# Reading a nanobody's interface with Fe2+ transport system protein A

The target, bacterial Fe2+ transport system protein A: MAHAERQCDDCPALIDEECKVNGMVTLSSYRPGETGTIAQVCGNPEFRLRMMEMGFIRGTQVKVVKFAPLSDPIEFLIKGYHVTLRRDQANNIIMNQPEKAA

The starting binder, a nanobody of 125 residues: QVQLQESGGGTVQPGGSLKLSCSAAPETASRLQAMGWFRQAPGQEREFVAGINLYFGYTYYADSVKGRFTISRDNAMNAVYLQMNSVKAEDTAVYYCAADEISGPLDPERFYDYWGQGTQVTVSS

Folding the sequences together gives this model.
């Protein structure tokens, strides 16, 4: 389970049977240039499998590269290649809190 | 279910050019983030040709077609094109359009959930 979470007033709540994400920091709250590590991937089983195949697994580093012109979708860099997710997809990706804040 | 339709296939002479098109129905096209082209010659496994990220425009090409083929998209993001230049006999194949609602690496076939029925390209030599 993720460690202490940073406050996120406008993070959307994500509902699925395997994860409760209220108050957690998700990848969708990150801005261009920010980097973090993945704590957990939530969502339906098909989404989780696809994300795992693309390297979105616990402990992996991901960086936000840029937003599309309407701020959705978002381009990420993971394991040396680019992945594009919509914000509602990125909300399923729970991020570890930065260690320096602890 | 997204429906993809290829067009533009046909016979072309070696060294010639051909342009393939692939379109998705407008009501479903906005969900797509990646599109690409694969091809299959008789007796061969289907292989990657070219792919494109529909929102950010980055592309990737199989080594065998680099410099000869160009993938592009229209502004409405509901169609992609494959401009085939300097074609060779080895380019003879059925060309399939593929698409997905997530864009990651563009070349693995397993990352594409939606497929067209294919269009034949024949390079007569």
């Amino acid at each position: 389970m993720a460690h202490a979470e940073r406050q996120c007033d406008d993070c959307p709540a994500l509902i699925d049977e395997e994860c409760k994400v209220n108050g957690m920091v998700t990848l969708s709250s990150y801005r261009p240039g920010e980097t973090g590590t993945i704590a957990q991937v939530c969502g339906n089983p098909e989404f989780r499998l696809r994300m795992m195949e693309m390297g979105f697994i616990r402990g992996t580093q991901v960086k936000v590269v840029k937003f599309a012109p309407l701020s959705d979708p978002i381009e990420f860099l993971i394991k040396g290649y680019h992945v594009t997710l919509r914000r509602d997809q990125a909300n399923n990706i729970i991020m570890n809190q930065p260690e320096k804040a602890a | 279910q997204v429906q993809l339709q290829e067009s533009g296939g046909g016979t072309v002479q070696p060294g010639g050019s051909l342009k393939l098109s692939c379109s998705a129905a407008p009501e479903t096209a906005s969900r797509l983030q990646a599109m690409g082209w694969f091809r299959q010659a008789p007796g061969q496994e289907r292989e990657f040709v070219a792919g494109i990220n529909l929102y950010f425009g980055y592309t990737y090409y199989a080594d065998s077609v680099k410099g000869r083929f160009t993938i592009s998209r229209d502004n409405a993001m509901n169609a992609v094109y494959l401009q085939m230049n300097s074609v060779k006999a080895e380019d003879t194949a059925v060309y399939y359009c593929a698409a997905d609602e997530i864009s990651g690496p563009l070349d693995p076939e397993r990352f594409y959930d939606y497929w067209g029925q294919g269009t034949q390209v024949t390079v007569s030599s």

The site on the target combines helical residues, including Phe47, Arg50, Glu53, Met54 and Gln89, with strand residues, including Lys66, Glu75 and the run from Tyr81 to Leu85. Loop residues such as Ala68 and Pro73 complete it. The nanobody reaches this surface with its three binding loops, CDR1, CDR2 and CDR3. Numbering is sequential along each chain and follows no antibody scheme.

All structures and binding effects here are computed, and none has been measured. Each step makes one or more replacements in the incumbent, the best design so far, and is compared with it.

## The strand around Thr84 and the CDR3 loop

Q: Step 1 is N53Y + D100A + S103A. In the binder's CDR2, Asn53 hydrogen-bonds to target Thr84. In CDR3, Asp100 forms a salt bridge with target Arg50, and Ser103 makes a backbone-to-backbone hydrogen bond with Thr84. Is the predicted effect on affinity positive, negative or null?

A: Strongly positive, and this design becomes the incumbent. Tyr53 lies against target His82 and Thr84 and hydrogen-bonds to the His82 backbone. Ala103 keeps the backbone bond and also rests against Thr84, while binder Gln33 gains a hydrogen bond to that same threonine. Ala100 has no lasting contact. Closer packing over the strand probably outweighs the lost salt bridge, although no single replacement can be credited.

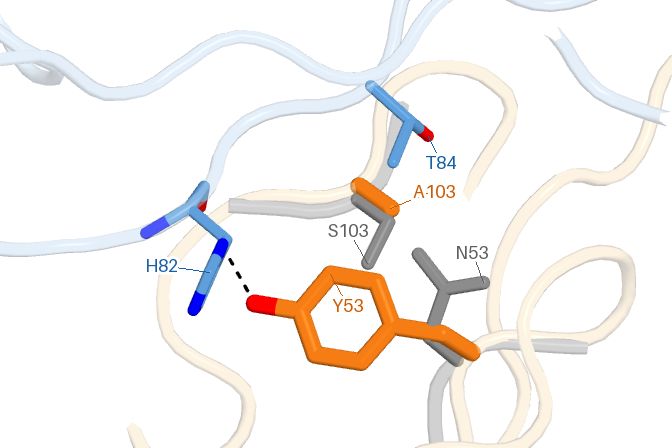
S103A and N53Y beside target His82 and Thr84, with old side chains in gray, new ones in orange and target residues in blue. Here and below, any dashes link polar atoms that lie close in one sampled model; the text follows the consensus of the predictions, so the two can differ.

Q: Step 2 is P108R, at a CDR3 proline that makes no stable contact with the target. What's the verdict?

A: Neutral. Predicted binding is about the same, and the incumbent stays. Arg108 finds no steady partner either, which probably explains why such a large change in chemistry matters so little.

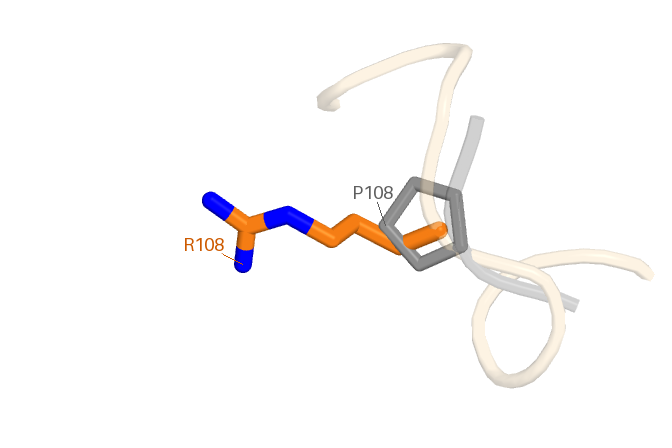
P108R, with no target residue near enough to be drawn.

## Contacts with the strands and the helix

Q: Step 3 is Y58F. In the incumbent, CDR2 residue Tyr58 hydrogen-bonds to target Lys66 and Glu75 and leans against Glu75. Is this an upgrade?

A: No, a large predicted downgrade. Phe58 still touches Glu75, but without the hydroxyl it cannot make the hydrogen bonds. This charged patch appears to need a polar group that can reach it, which a bare ring does not supply.

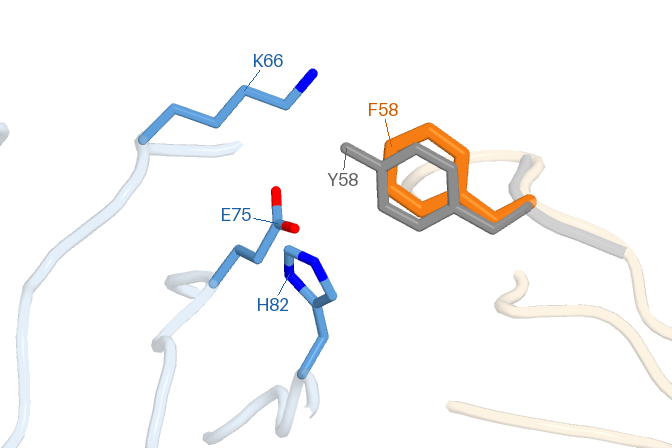
Y58F beside target Lys66, Glu75 and His82.

Q: Step 4 is Q33W + A103N + D113S. Gln33 in CDR1 touches target Pro73, Thr84 and Leu85 and hydrogen-bonds to Thr84 and Gln89. Ala103 sits against Thr84, backbone bonded to backbone. Asp113 in CDR3 pairs with target Arg50, close to the like-charged Glu46. Does this step strengthen binding?

A: No, predicted binding gets much weaker. The binder can no longer be placed reliably, so its new contacts are unknown. Larger side chains at 33 and 103 may crowd the strand, and serine cannot form a salt bridge, but these possible causes cannot be separated.

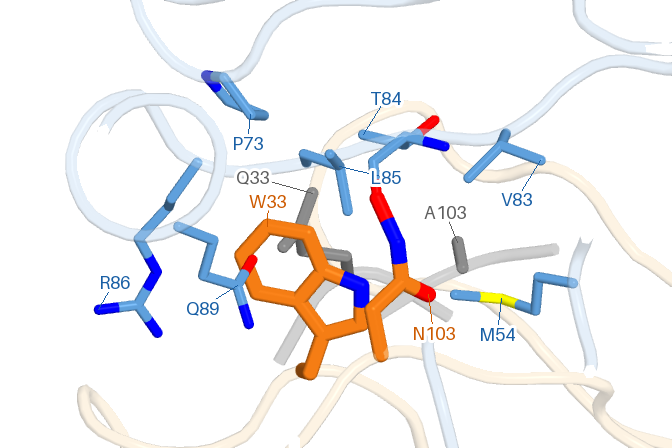
Q33W and A103N among target residues including Pro73, Thr84, Leu85 and Gln89.

Q: Step 5 is A103Y + F111M. Ala103 adjoins target Thr84. Phe111 in CDR3 covers Arg50, Glu53 and Met54 on the target's helix, and its backbone hydrogen-bonds to Arg50. Is it true that binding would be unaffected?

A: No, it is predicted to drop sharply, and no dependable arrangement of the complex emerges. Tyrosine may be too bulky where the backbones meet, and flexible methionine may cover the helix less well than a flat ring. Either could be responsible.

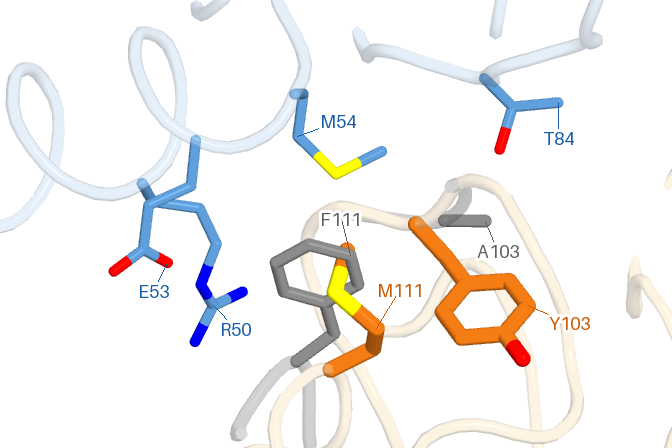
A103Y and F111M with target Arg50, Glu53, Met54 and Thr84.

Q: Step 6 is Y55E + F56L, both in CDR2. Tyr55 rests on target Pro73, while Phe56 nestles among Lys66, Phe67, Ala68, Pro73, Ile74, Glu75 and Thr84. If these replacements were made, would binding suffer?

A: Yes, it is expected to suffer badly, and the binder's position becomes uncertain. Aromatic rings suit the nonpolar faces of proline and alanine. Trading one ring for a charge and the other for a smaller, branched side chain plausibly undermines this broad contact.

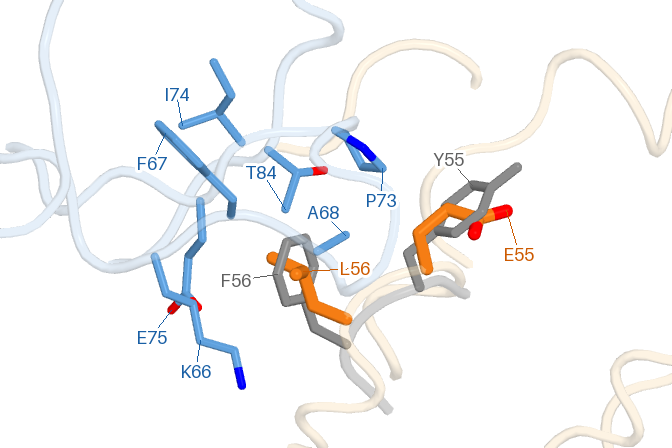
F56L and Y55E near target residues including Phe67, Ala68, Pro73 and Ile74.

Q: Step 7 is F111Y, which adds a hydroxyl to the ring lying across target Arg50, Glu53 and Met54. Is the predicted effect on affinity positive, negative or null?

A: Strongly negative. Tyr111 keeps the backbone bond to Arg50 and the packing with Arg50 and Met54, but exchanges its packing against Glu53 for a hydrogen bond to that residue's backbone. The contacts alone do not explain so large a loss. Perhaps the hydroxyl shifts the ring, or costs more to strip of water than the new bond repays.

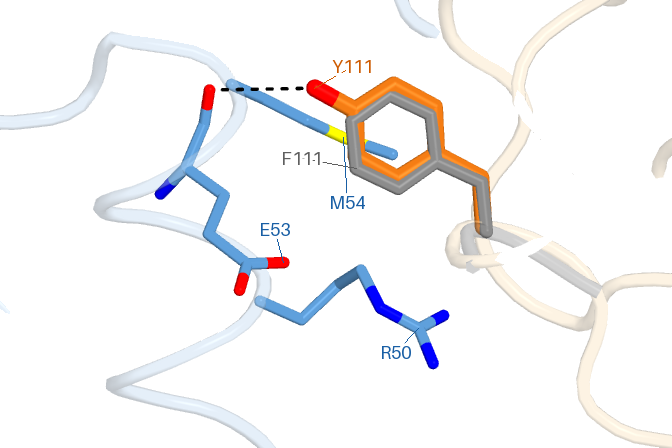
F111Y against target Arg50, Glu53 and Met54.

## The charged patch and the CDR1 loop

Q: Step 8 is Y58H + D113S. Binder Tyr58 hydrogen-bonds to target Lys66 and Glu75, and binder Asp113 forms a salt bridge with target Arg50. What's the verdict?

A: Unfavourable, with much weaker predicted binding. His58 only grazes Lys66 and Glu75. Ser113 holds Arg50 through a hydrogen bond in place of the salt bridge, and binder Phe111 loses its backbone bond to Arg50. Histidine seems too short to do the tyrosine's job, but both regions lose contacts and either could drive the result.

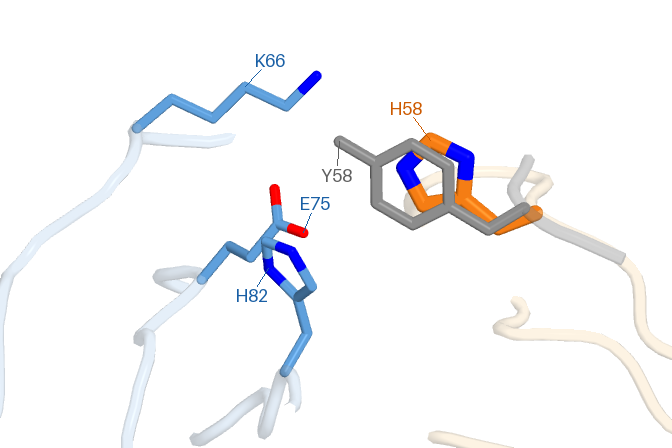
Y58H beside target Lys66, Glu75 and His82.

Q: Step 9 is Y58E, again replacing the tyrosine that bonds to target Lys66 and Glu75. Is this an upgrade?

A: Yes, a predicted upgrade, and the new incumbent. Glu58 forms a salt bridge with Lys66, which apparently outweighs having the like-charged Glu75 nearby. Together with step 3, this suggests that a polar tip within reach of the target matters more here than a ring.

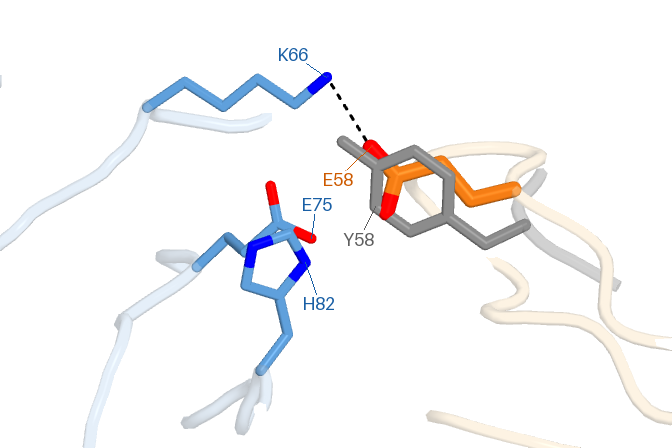
Y58E with target Lys66, Glu75 and His82.

Q: Step 10 is Q33R + R110K + F111K. Gln33 touches target Leu85 and hydrogen-bonds to its backbone, as well as to Thr84 and Gln89. In CDR3, the backbones of Arg110 and Phe111 bond to target Arg50, and the Phe111 ring covers Arg50, Glu53 and Met54. Does this step strengthen binding?

A: No, modelled binding gets far weaker, with no trustworthy placement of the binder. Arginine may not fit the glutamine's hydrogen-bond network, and lysine at 111 would bring a positive charge toward Arg50 while removing the ring. The share due to each replacement is unknown.

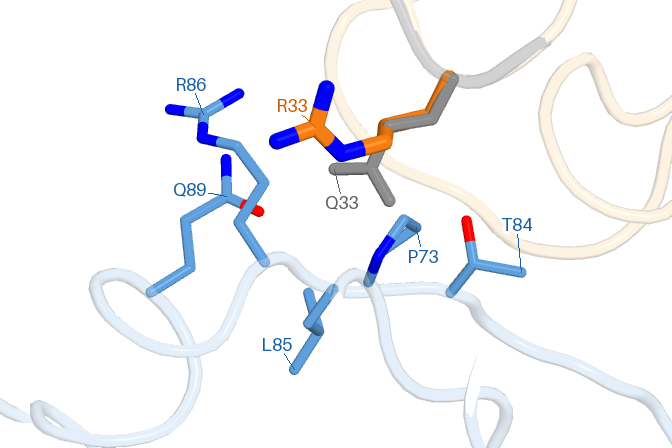
Q33R near target Thr84, Leu85, Arg86 and Gln89, with the variant laid onto the earlier design's pose.

Q: Step 11 is T28S, at a CDR1 threonine with no persistent target contact. Is it true that binding would be unaffected?

A: Yes, predicted binding is essentially unaffected, and the incumbent stays. Ser28 also makes no lasting contact, so the missing methyl group probably has little role at the interface. Binder Gln33 picks up packing against target Thr84, without evident benefit.

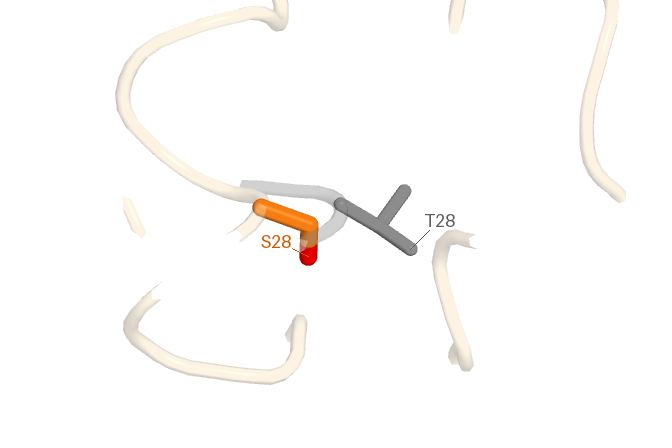
T28S, with no target residue close enough to be shown.

## Around Tyr81 and across the site

Q: Step 12 is A103L + P105Y, both in CDR3. Ala103 lies against target Thr84 and shares a backbone bond with it, and Pro105 touches target Tyr81. If these replacements were made, would binding suffer?

A: Yes, severely according to the prediction, which yields no reliable complex. Asparagine, tyrosine and now leucine at 103 all accompany this result, suggesting that space there is tight. None appears alone, however, and Tyr105 may also be at fault.

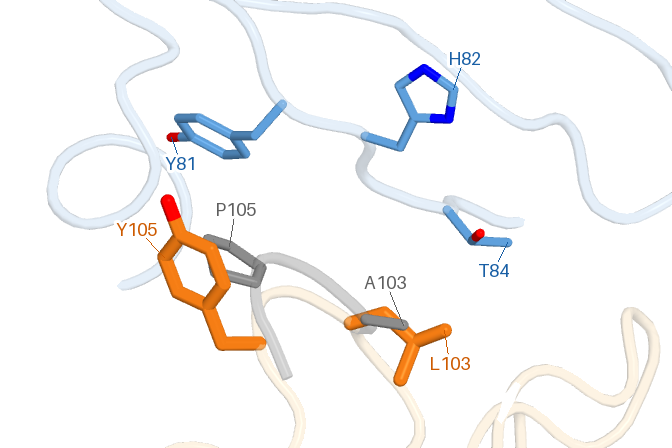
A103L and P105Y near target Tyr81, His82 and Thr84.

Q: Step 13 is P105L + P108R. Binder Pro105 rests against target Tyr81, while Pro108 has no regular partner on the target. Is the predicted effect on affinity positive, negative or null?

A: Positive, and both replacements pass into the new incumbent. Leu105 reaches target Met54 as well as Tyr81, linking helix and strand through nonpolar contact. Arg108 still has no steady contact and is neutral alone in step 2, so leucine is the likelier cause.

Elsewhere, binder Gln33, Tyr53 and Tyr55 gain packing against target Thr84, His82 and Ala68, respectively. Binder Glu58 loses its salt bridge to Lys66 and now hydrogen-bonds to His82, so that bridge does not appear essential.

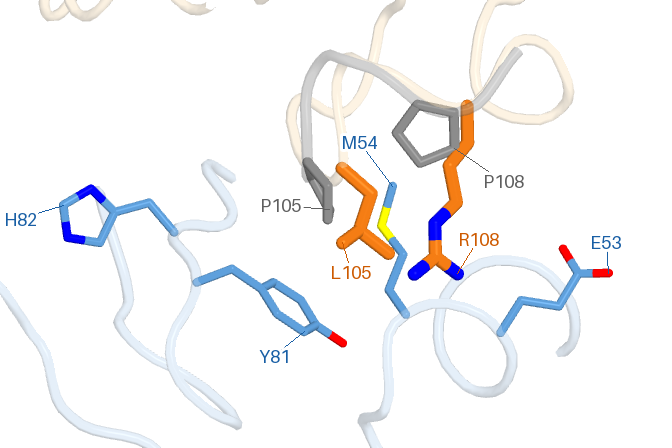
P105L and P108R, with target Glu53, Met54, Tyr81 and His82.

Q: Step 14 is E58D + L105P + D113R. Binder Glu58 bonds to target His82 near Glu75, Leu105 spans target Met54 and Tyr81, and Asp113 pairs with target Arg50. What's the verdict?

A: Unfavourable, with far weaker predicted binding. Asp58 forms a salt bridge with Lys66, still near Glu75. Arg113 forms one with target Glu46 but sits close to the like-charged Arg50, and Pro105 touches only Tyr81. Binder Tyr53 loses its hold on His82, and Tyr55 loses Ala68. The new salt bridges apparently cannot make up for the lost packing and the repulsion from Arg50, though no replacement is isolated.

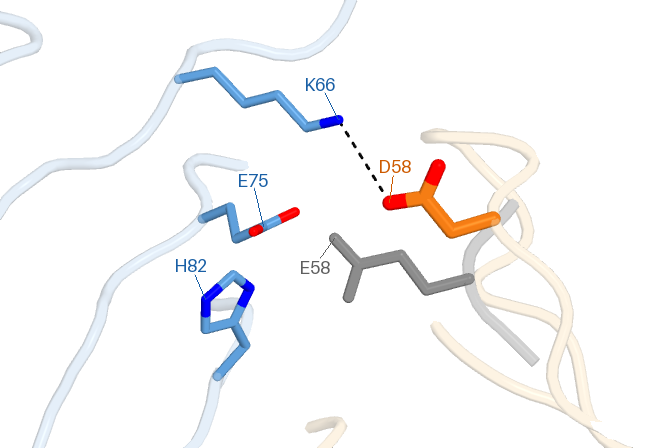
E58D beside target Lys66, Glu75 and His82.

Q: Step 15 is Y55Q + F56Y. Binder Tyr55 covers target Ala68 and Pro73, and Phe56 is surrounded by Lys66 to Ala68, Pro73 to Glu75, and Thr84. Is this an upgrade?

A: No, a steep predicted downgrade, leaving the binding geometry unresolved. Glutamine removes one ring, and tyrosine adds a hydroxyl in a closely surrounded spot. As in step 6, the aromatic pair seems important, but the two positions change together and cannot be judged separately.

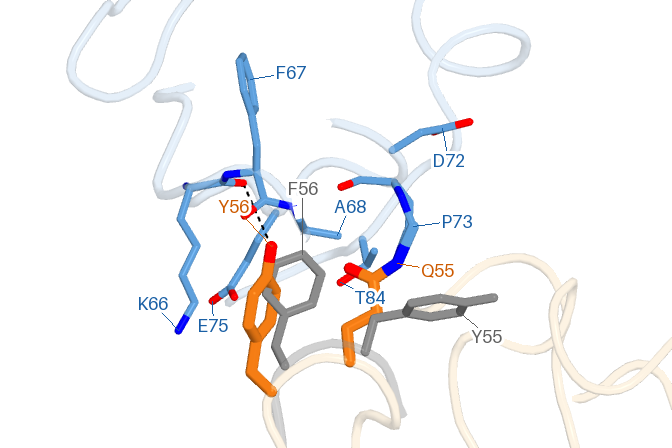
F56Y and Y55Q near target residues including Lys66, Ala68, Pro73 and Glu75.

Q: Step 16 is Y53A + I102T + F111H. Tyr53 lies over target His82 and Thr84 and bonds to the His82 backbone. Ile102 in CDR3 meets target Phe47, Met54 and Leu85, and Phe111 covers Arg50, Glu53 and Met54. Does this step strengthen binding?

A: No, computed binding gets much weaker. Ala53 has no stable contact, Thr102 keeps only Leu85, and His111 touches Arg50 and hydrogen-bonds to Glu53 but leaves Met54. Binder Gln33 loses its bond to Thr84 and its contacts with Leu85. Small gains, such as a bond from the backbone of binder Glu101 to target Gln89, do not compensate. The combined loss of nonpolar contact is the likely reason.

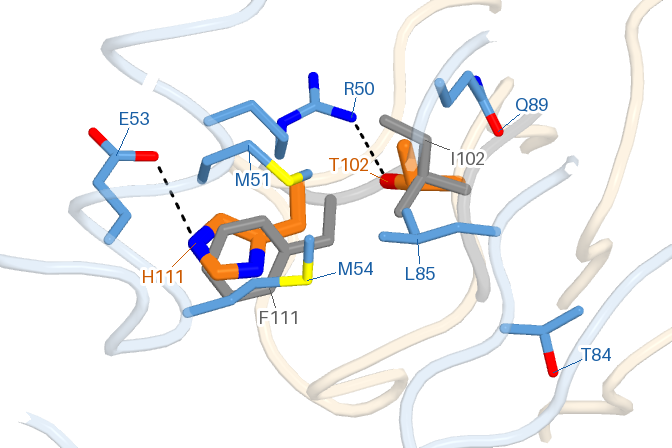
I102T and F111H among target residues including Arg50, Glu53, Met54 and Leu85.

## What the target wants from a binder

The best design is the incumbent from step 13, carrying N53Y + Y58E + D100A + S103A + P105L + P108R. It is predicted to bind far better than the starting nanobody, and its interface is modelled with confidence.

Its sequence: QVQLQESGGGTVQPGGSLKLSCSAAPETASRLQAMGWFRQAPGQEREFVAGIYLYFGETYYADSVKGRFTISRDNAMNAVYLQMNSVKAEDTAVYYCAAAEIAGLLDRERFYDYWGQGTQVTVSS

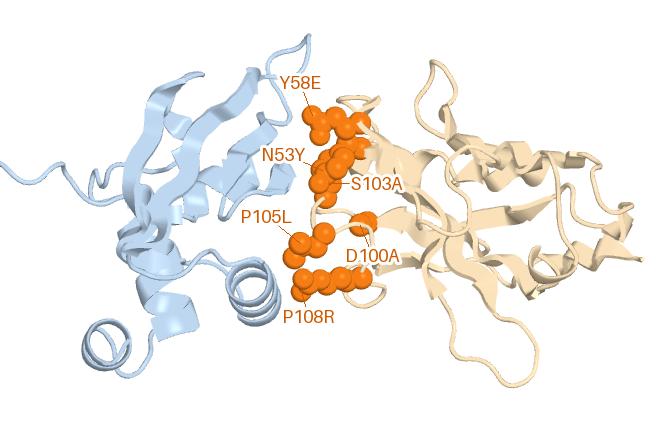
The whole final complex, with the target in pale blue, the binder in pale orange and the side chains that differ from the start as orange spheres.

The predictions favor nonpolar cover for the target's helix. Binder Ile102, Leu105 and Phe111 converge on target Met54 while also reaching Phe47, Leu85, Tyr81 and the flanks of Arg50 and Glu53. In CDR2 they favor aromatic rings, with Tyr53 over target His82 and Thr84, Tyr55 over Ala68 and Pro73, and Phe56 in the hollow beside them.

Along the strand, the preferred design has a small residue at binder position 103, its backbone bonded to target Thr84, and a glutamine at 33 bonding to Thr84, Leu85 and Gln89. Binder position 58 does best with glutamate, a polar side chain able to reach target Lys66 or His82, and Asp113 supplies a negative partner for target Arg50. Binder positions 28 and 108 tolerate the replacements tried.

The clearest things to avoid, each tested alone, are a bare ring at 58 and a hydroxyl on the ring at 111. Combined replacements also argue, less directly, against bulk at 33 or 103, changes to the rings at 55 and 56, and giving up the negative charge at 113. Across this site, the predictions do not reward a new hydrogen bond or salt bridge that comes at the expense of nonpolar packing on the helix.